# Sequence changes in a nanobody designed against GfcB

The target was the group 4 capsule polysaccharide lipoprotein GfcB (YjbF) from Roseobacteraceae.

Target sequence: MKFRMIPKLAGALGLVAAVAACSNDPYYNNPFAAGYDVIFGGAGEPTPVTQEQIVQTLTSTDLPTVFLNIPERQSQTLLVRIEQNNGYDTYANAGRQAVIMRNGVIVGTRGFGGDLMSTDAGGVRDLVRGSRTGQATYIQRFLTAEDVTRTVTYRCGVEPDKPVDVSMGLVQGTAREVIAACESADGTPFVNYFVVDGNGDILASRQWLGEELGYVSMHRLRR

Starting nanobody, numbered sequentially along the chain: EVQLVESGGGLVQPGRSLTLSCAASGFRIQFYITGWYRQAPGKQRELVAAIEAGITKYADSVKGRFTISRDNAKNSIYLQMNSLRPEDTALYYCALGRPTLKGITPDAFDYWGQGTQVTVSS

Predicted complex (target, then binder):
Amino acid sequence: MKFRMIPKLAGALGLVAAVAACSNDPYYNNPFAAGYDVIFGGAGEPTPVTQEQIVQTLTSTDLPTVFLNIPERQSQTLLVRIEQNNGYDTYANAGRQAVIMRNGVIVGTRGFGGDLMSTDAGGVRDLVRGSRTGQATYIQRFLTAEDVTRTVTYRCGVEPDKPVDVSMGLVQGTAREVIAACESADGTPFVNYFVVDGNGDILASRQWLGEELGYVSMHRLRR
Amino acid sequence: EVQLVESGGGLVQPGRSLTLSCAASGFRIQFYITGWYRQAPGKQRELVAAIEAGITKYADSVKGRFTISRDNAKNSIYLQMNSLRPEDTALYYCALGRPTLKGITPDAFDYWGQGTQVTVSS
Repeated sequence: MKFRMIPKLAGALGLVAAVAACSNDPYYNNPFAAGYDVIFGGAGEPTPVTQEQIVQTLTSTDLPTVFLNIPERQSQTLLVRIEQNNGYDTYANAGRQAVIMRNGVIVGTRGFGGDLMSTDAGGVRDLVRGSRTGQATYIQRFLTAEDVTRTVTYRCGVEPDKPVDVSMGLVQGTAREVIAACESADGTPFVNYFVVDGNGDILASRQWLGEELGYVSMHRLRR
Repeated sequence: EVQLVESGGGLVQPGRSLTLSCAASGFRIQFYITGWYRQAPGKQRELVAAIEAGITKYADSVKGRFTISRDNAKNSIYLQMNSLRPEDTALYYCALGRPTLKGITPDAFDYWGQGTQVTVSS
């Protein structure tokens, strides 16, 4: 199945932006993309975003662009920033799926099913962006099937790790890995992973978005 | 200095149980992937079990029989091995890996201890 991207998705009809049909060659210039979705016990291959799709998206629009991978759904997509409002950035595809970010931390999703409704990431976001050791509260909210908000409150320890070089699409530079280990009385404990540059910009991450979505990775392809 | 020191190996009869322990020092295990590898004579080293926070993974050959756990306060990692078989005979290594964008993968592991021998034999 083929999809076409419409430049400047904010003003365009909902044409489908992603091609999910084929993955027969995993050789990307993106070091964080496909080929790493193998799990213990021999899982099937994911449906990757291809290098051709990345190039076509980056050449057809000048909007900020991210690559998103959801291993629990065996799904990958490209998202472009369609809205920026009060420090929140909304990245979406033509399939009406969206990720809401605050300063590079994913704070919500829409259209994926089992969505993360909101996140209070305050102190954790500040520690991550500053590449600093510390502890802070981190709160996720989900909507249950009964339309009741489920709130999970975590205590997270944040620790910077080693430097790393980044080359992903149009994004290049030096950065640092930052790890956030989070525990709660009633939620699944998790470890979030961030790649943060010297300006505090999050260039890539793996973030726990709840039991339905699991871990989701994000790679910036255009700032 | 990072150190991983395994203990608890030995000779056991088939069908019995053993618990392996790994004492870690020089880092806080809660921030990393930790696990167990084994190497049987003449074979390649294989990942047996791994844990990162609330997520565990197991090799198919041990699923349902082995359980990995850890105690962050004691900075220690454990492998409970039940229903042992002769094929489980190997040198067992505690292993440490860095978090990755893809989660637990075999190529994330960078450090191993010296190992503890497990021999399952009549």

All structures and binding effects described here were predicted by computation, and none was measured.

1. The first variant combined Q30E in CDR1 with D110E in CDR3, and it was predicted to bind more tightly than the starting design. Binder Q30 had grazed target A181, E183 and V191, whereas E30 grazed only A181 and V191 in a shifted pose. Position 110 made no lasting contact with either side chain. These contacts did not explain the gain. Both changes were carried forward into the parent sequence, the best design at any given stage.

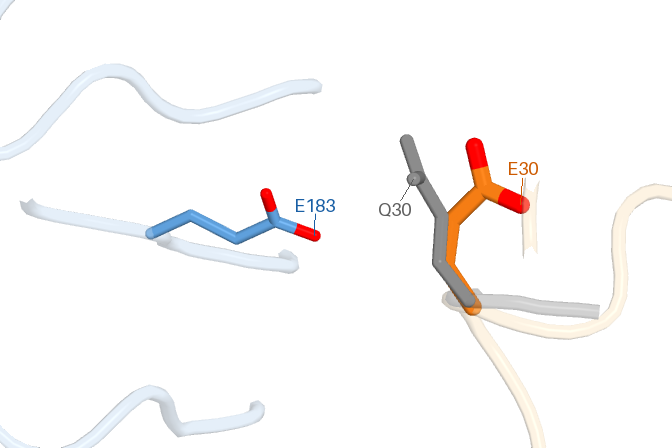
Q30E is shown with target E183, with the old side chain gray, the new one orange and the target residue blue. Dashes in these pictures mark polar contacts in a single prediction; a bond that most other predictions lack is treated as absent in the text.

2. For Y32F in CDR1 together with G103Y in CDR3, the predicted binding outlook was strongly negative. In the parent sequence, binder Y32 rested against target I179, and binder G103 lightly touched target R206. The variant could not be placed reliably on the target. A tyrosine may have crowded the interface or disturbed a loop shape that glycine allowed, but the two changes were not tested separately. Neither was kept.

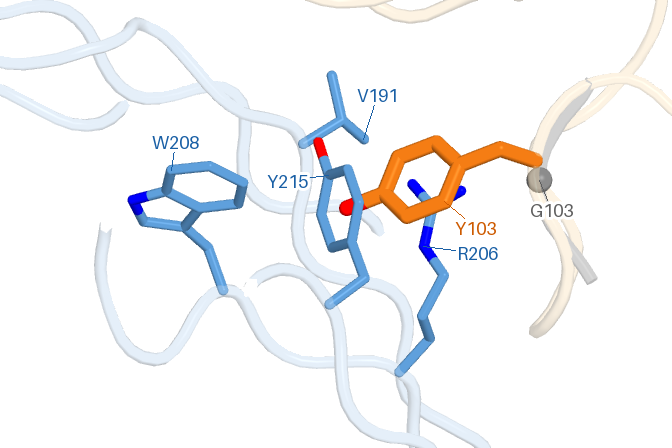
G103Y, with the variant overlaid on the parent's pose, is shown with target V191, R206, W208 and Y215.

3. The computed binding call for A53L in CDR2 was a large loss. Binder A53 had fitted its methyl group against target P189 and F190, and no dependable binding arrangement emerged with leucine. The site probably had too little room for a larger side chain, even a hydrophobic one. Alanine was retained.

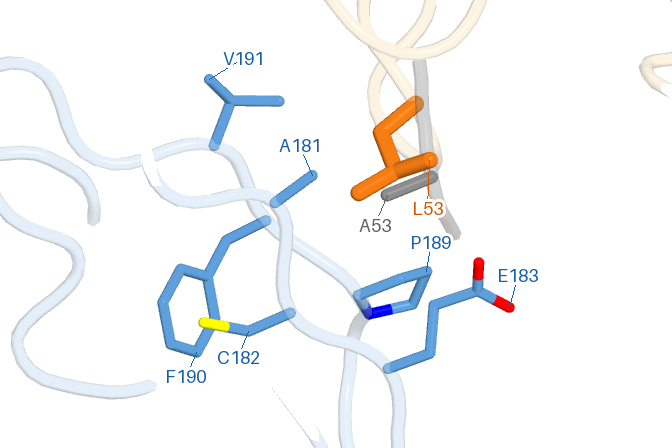
A53L is shown with target A181, C182, E183, P189, F190 and V191.

4. With Y32K in CDR1 and P99I in CDR3 in place, predicted binding rose. Binder I99 lay against target I179, V191 and Y193, as proline had. Position 32 gave up its packing on target I179 for a slight contact with target D161. The pose shifted, and binder G54 lost its backbone hydrogen bond to target P189. Lysine may have suited the acidic surface around D161, although so light a contact was weak evidence. Both changes entered the parent sequence.

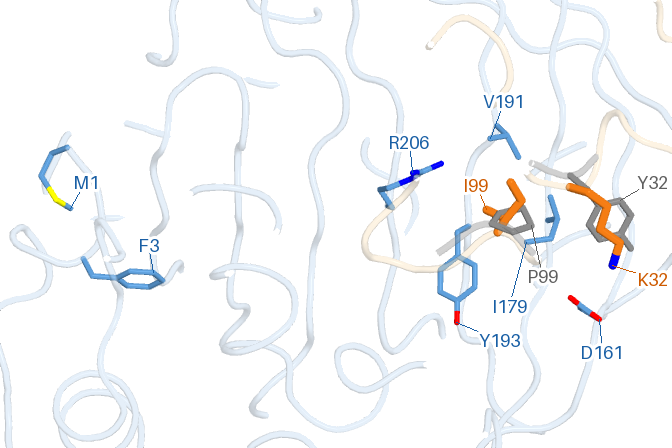
P99I and Y32K are shown with target residues including D161, I179, V191, Y193 and R206.

5. In the computations, K102G in CDR3 was predicted to weaken binding. Binder K102 had only brushed target R206, and glycine instead brushed target G35 and V38. The nanobody moved, gaining a hydrogen bond from its A53 backbone to target Y215 but losing the packing of binder F31 on target V158 and of binder E52 on target V191. Glycine's flexibility may have unsettled the loop and, through it, the wider interface. The change was dropped.

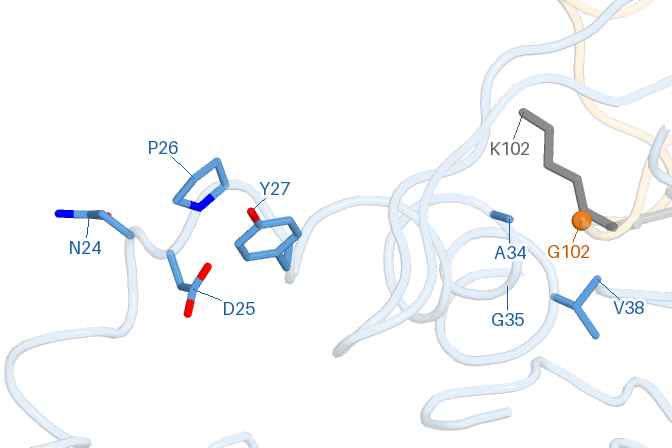
K102G is shown with target N24, D25, P26, Y27, A34, G35 and V38.

6. Following the reversion I99P, the nanobody was expected to bind about as strongly as the parent sequence. Proline kept the packing on target I179 and V191 but not Y193. In the altered pose, binder G54 regained its hydrogen bond to target P189 and binder I55 met target W208, while binder E30 lost its packing on target A181. Since either residue served at position 99, Y32K was the likelier source of the gain in variant 4. The parent sequence kept I99.

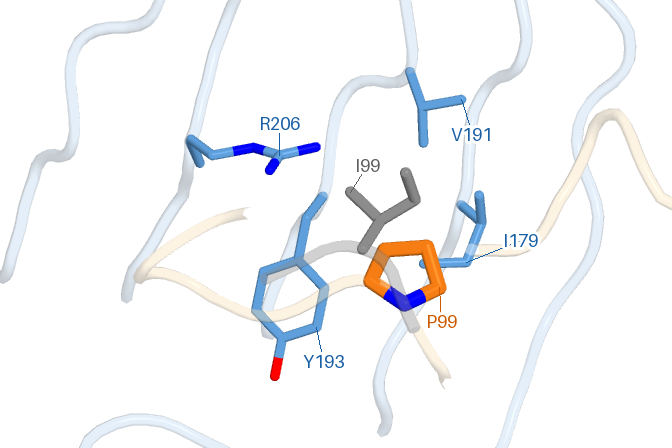
I99P is shown with target I179, V191, Y193 and R206.

7. The next change was G54S in CDR2, and the resulting variant was modelled as a tighter binder than the parent sequence. Glycine had made only glancing contact with target T188 and P189. Serine packed against P189 and formed a hydrogen bond to its backbone. A small polar side chain probably suited this site because it could engage the target's main chain without demanding much space. S54 was carried forward.

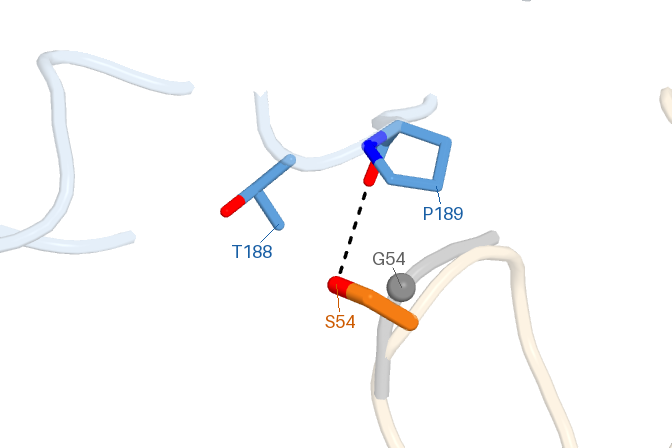
G54S is shown with target T188 and P189.

8. For F31L in CDR1, the computed outlook was much poorer binding. Binder F31 had spread across target G157, V158, E159, I179 and A181, whereas leucine reached only E159 and A181. Binder E52 also lost its packing on target V191. The broad, flat ring apparently covered these two target strands in a way that a smaller, branched side chain could not. Phenylalanine stayed.

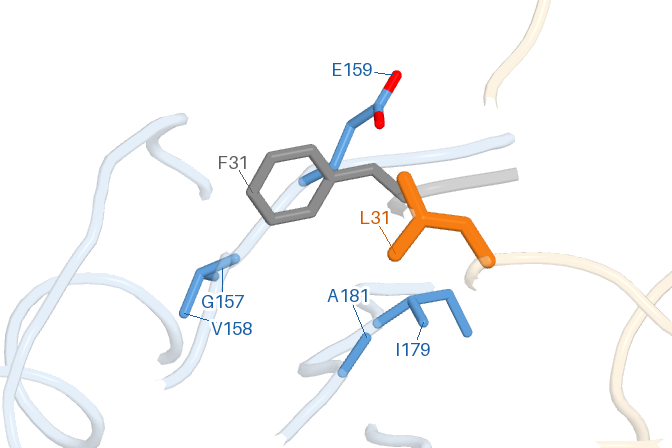
F31L is shown with target G157, V158, E159, I179 and A181.

9. The prediction for E52V in CDR2 was a large loss of binding. Binder E52 had both packed against target V191 and formed a salt bridge with target R206. With valine, the nanobody's position on the target became uncertain. Valine is short and uncharged, so removal of the salt bridge was a plausible cause. The parent sequence was unchanged.

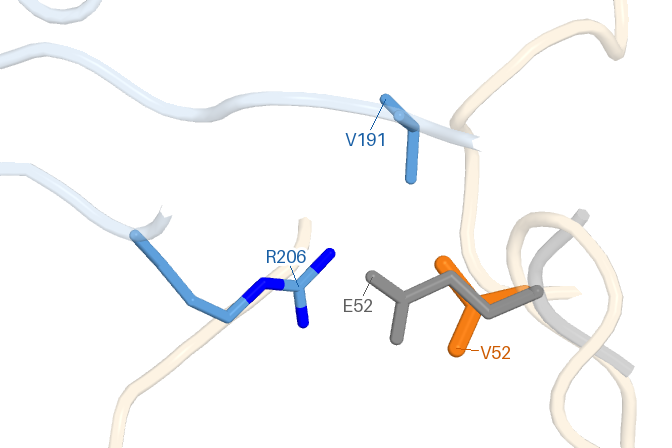
E52V, with the variant overlaid on the parent's pose, is shown with target V191 and R206.

10. With the reversion E110D in place, predicted binding stayed about level. Binder E110 had just reached target K162, and the shorter aspartate had no consistent partner. That contact therefore seemed to contribute little. The result also pointed to Q30E as the useful change in variant 1, although the surrounding sequence had since changed. E110 remained.

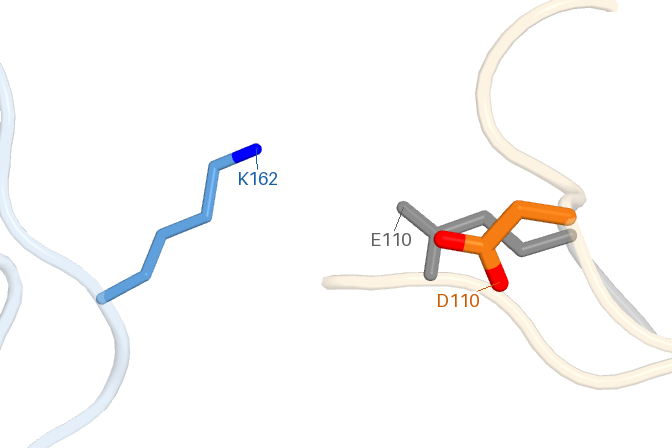
E110D is shown with target K162.

11. When modelled, A53D in CDR2 was predicted to weaken binding greatly. Binder A53 sat against target F190 in the parent sequence, while the aspartate variant yielded no trustworthy pose. Burying a charge against a nonpolar surface is costly, and aspartate is also larger than alanine. Together with A53L, this suggested a snug site suited to a small, uncharged side chain. The change was discarded.

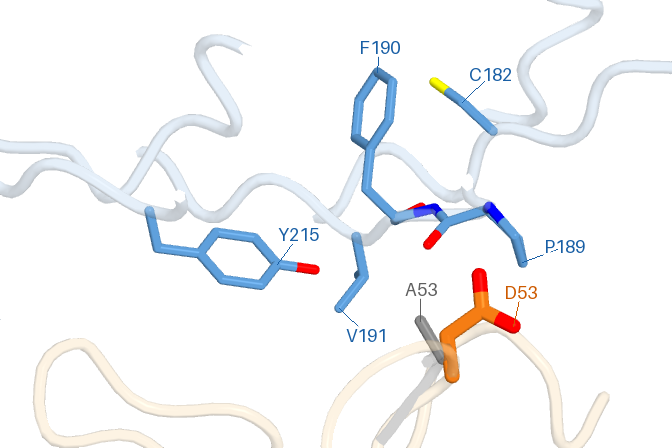
A53D, with the variant overlaid on the parent's pose, is shown with target C182, P189, F190, V191 and Y215.

12. Following I55D in CDR2, the nanobody was predicted to bind more strongly. Binder I55 had packed against target Y215, which aspartate only skimmed. No new salt bridge or hydrogen bond appeared, so the contacts left the improvement unexplained. D55 joined the parent sequence.

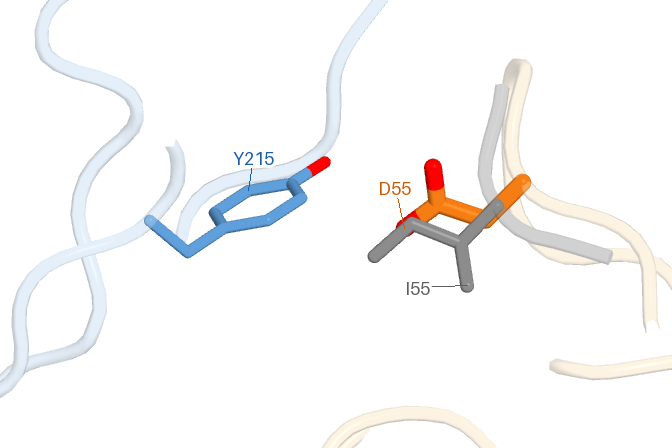
I55D is shown with target Y215.

13. This variant paired E30L in CDR1 with R98E in CDR3, and it was computed to be a far looser binder than the parent sequence. Position 30 packed against target A181 with either side chain. Binder R98 had formed salt bridges with target D161 and E177 and lain against target K162, despite their shared positive charge. E98 lost both bridges and brought a negative charge close to D161. As the pose shifted, binder R28 gained a salt bridge with target E159, but binder E52 and A53 lost their packing on target V191. Charge reversal was the more plausible cause, although it was not tested alone. Neither change was kept.

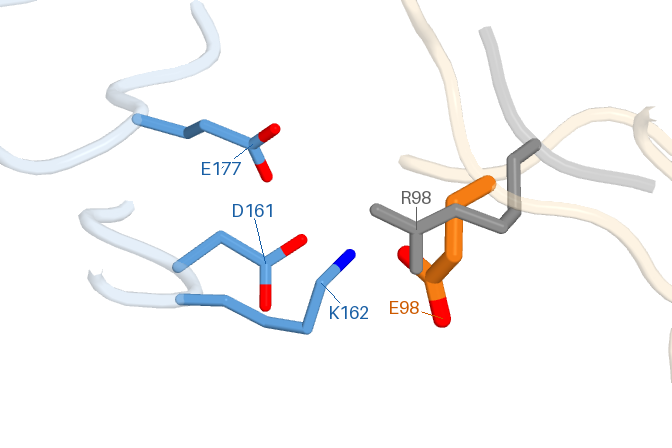
R98E is shown with target D161, K162 and E177.

14. The predicted effect of K102S in CDR3 on binding was essentially no change. Binder K102 had made marginal contact with target D37 and R206, and serine kept only the light touch on R206. Lysine's charge and length thus seemed dispensable, which supported the idea that the loss with K102G arose from glycine's flexibility. The parent sequence retained K102.

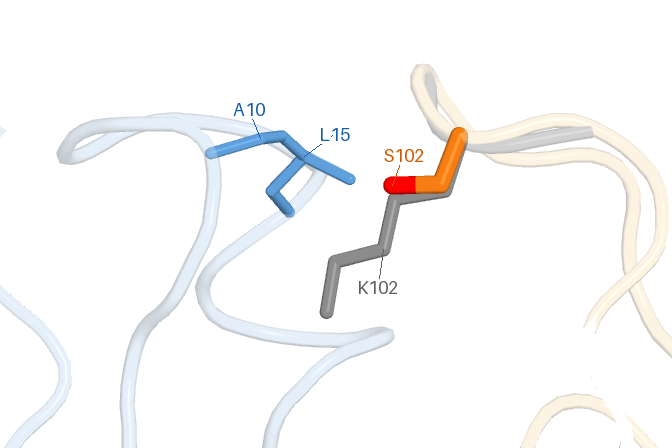
K102S, with the parent nanobody overlaid on the variant's pose, is shown with target A10 and L15.

The best design overall was variant 12, which carried Q30E, Y32K, G54S, I55D, P99I and D110E. It was predicted to bind far better than the starting nanobody, and its interface was modelled with confidence.

Final sequence: EVQLVESGGGLVQPGRSLTLSCAASGFRIEFKITGWYRQAPGKQRELVAAIEASDTKYADSVKGRFTISRDNAKNSIYLQMNSLRPEDTALYYCALGRITLKGITPDAFEYWGQGTQVTVSS

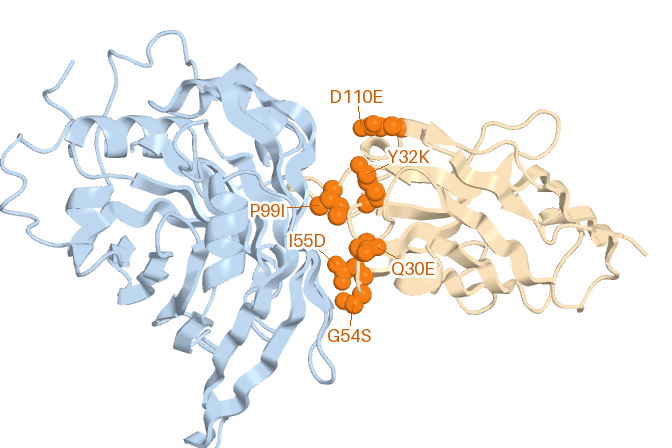
The whole final complex is shown with the target pale blue, the nanobody pale orange and the side chains that differ from the start as orange spheres.

Against this target, the predictions favored a binder that covered a largely hydrophobic strand surface and paired with the charges around it. An aromatic ring at binder position 31 spanned target G157 to E159, I179 and A181. Isoleucine or proline at binder position 99 covered target I179 and V191. The main charge pairs joined binder E52 to target R206, and binder R98 to target D161 and E177. Binder L101 packed against target Y193, S205, R206 and H219, and binder framework residue N72 hydrogen-bonded to target E183, although neither position was varied.

In CDR2, the predictions favored small side chains: alanine at 53 against target F190 and V191, and serine at 54 bonded to the backbone of target P189. They also preferred aspartate at binder position 55, and probably glutamate at 30 and lysine at 32, for less evident reasons. Binder position 102 accepted lysine or serine, and 110 accepted either acidic residue. The predictions argued against bulk or negative charge at 53, leucine in place of the ring at 31, removal of the acid at 52, and glycine at 102. On the weaker evidence of paired changes, they also disfavored an acid at 98 and a large residue at 103.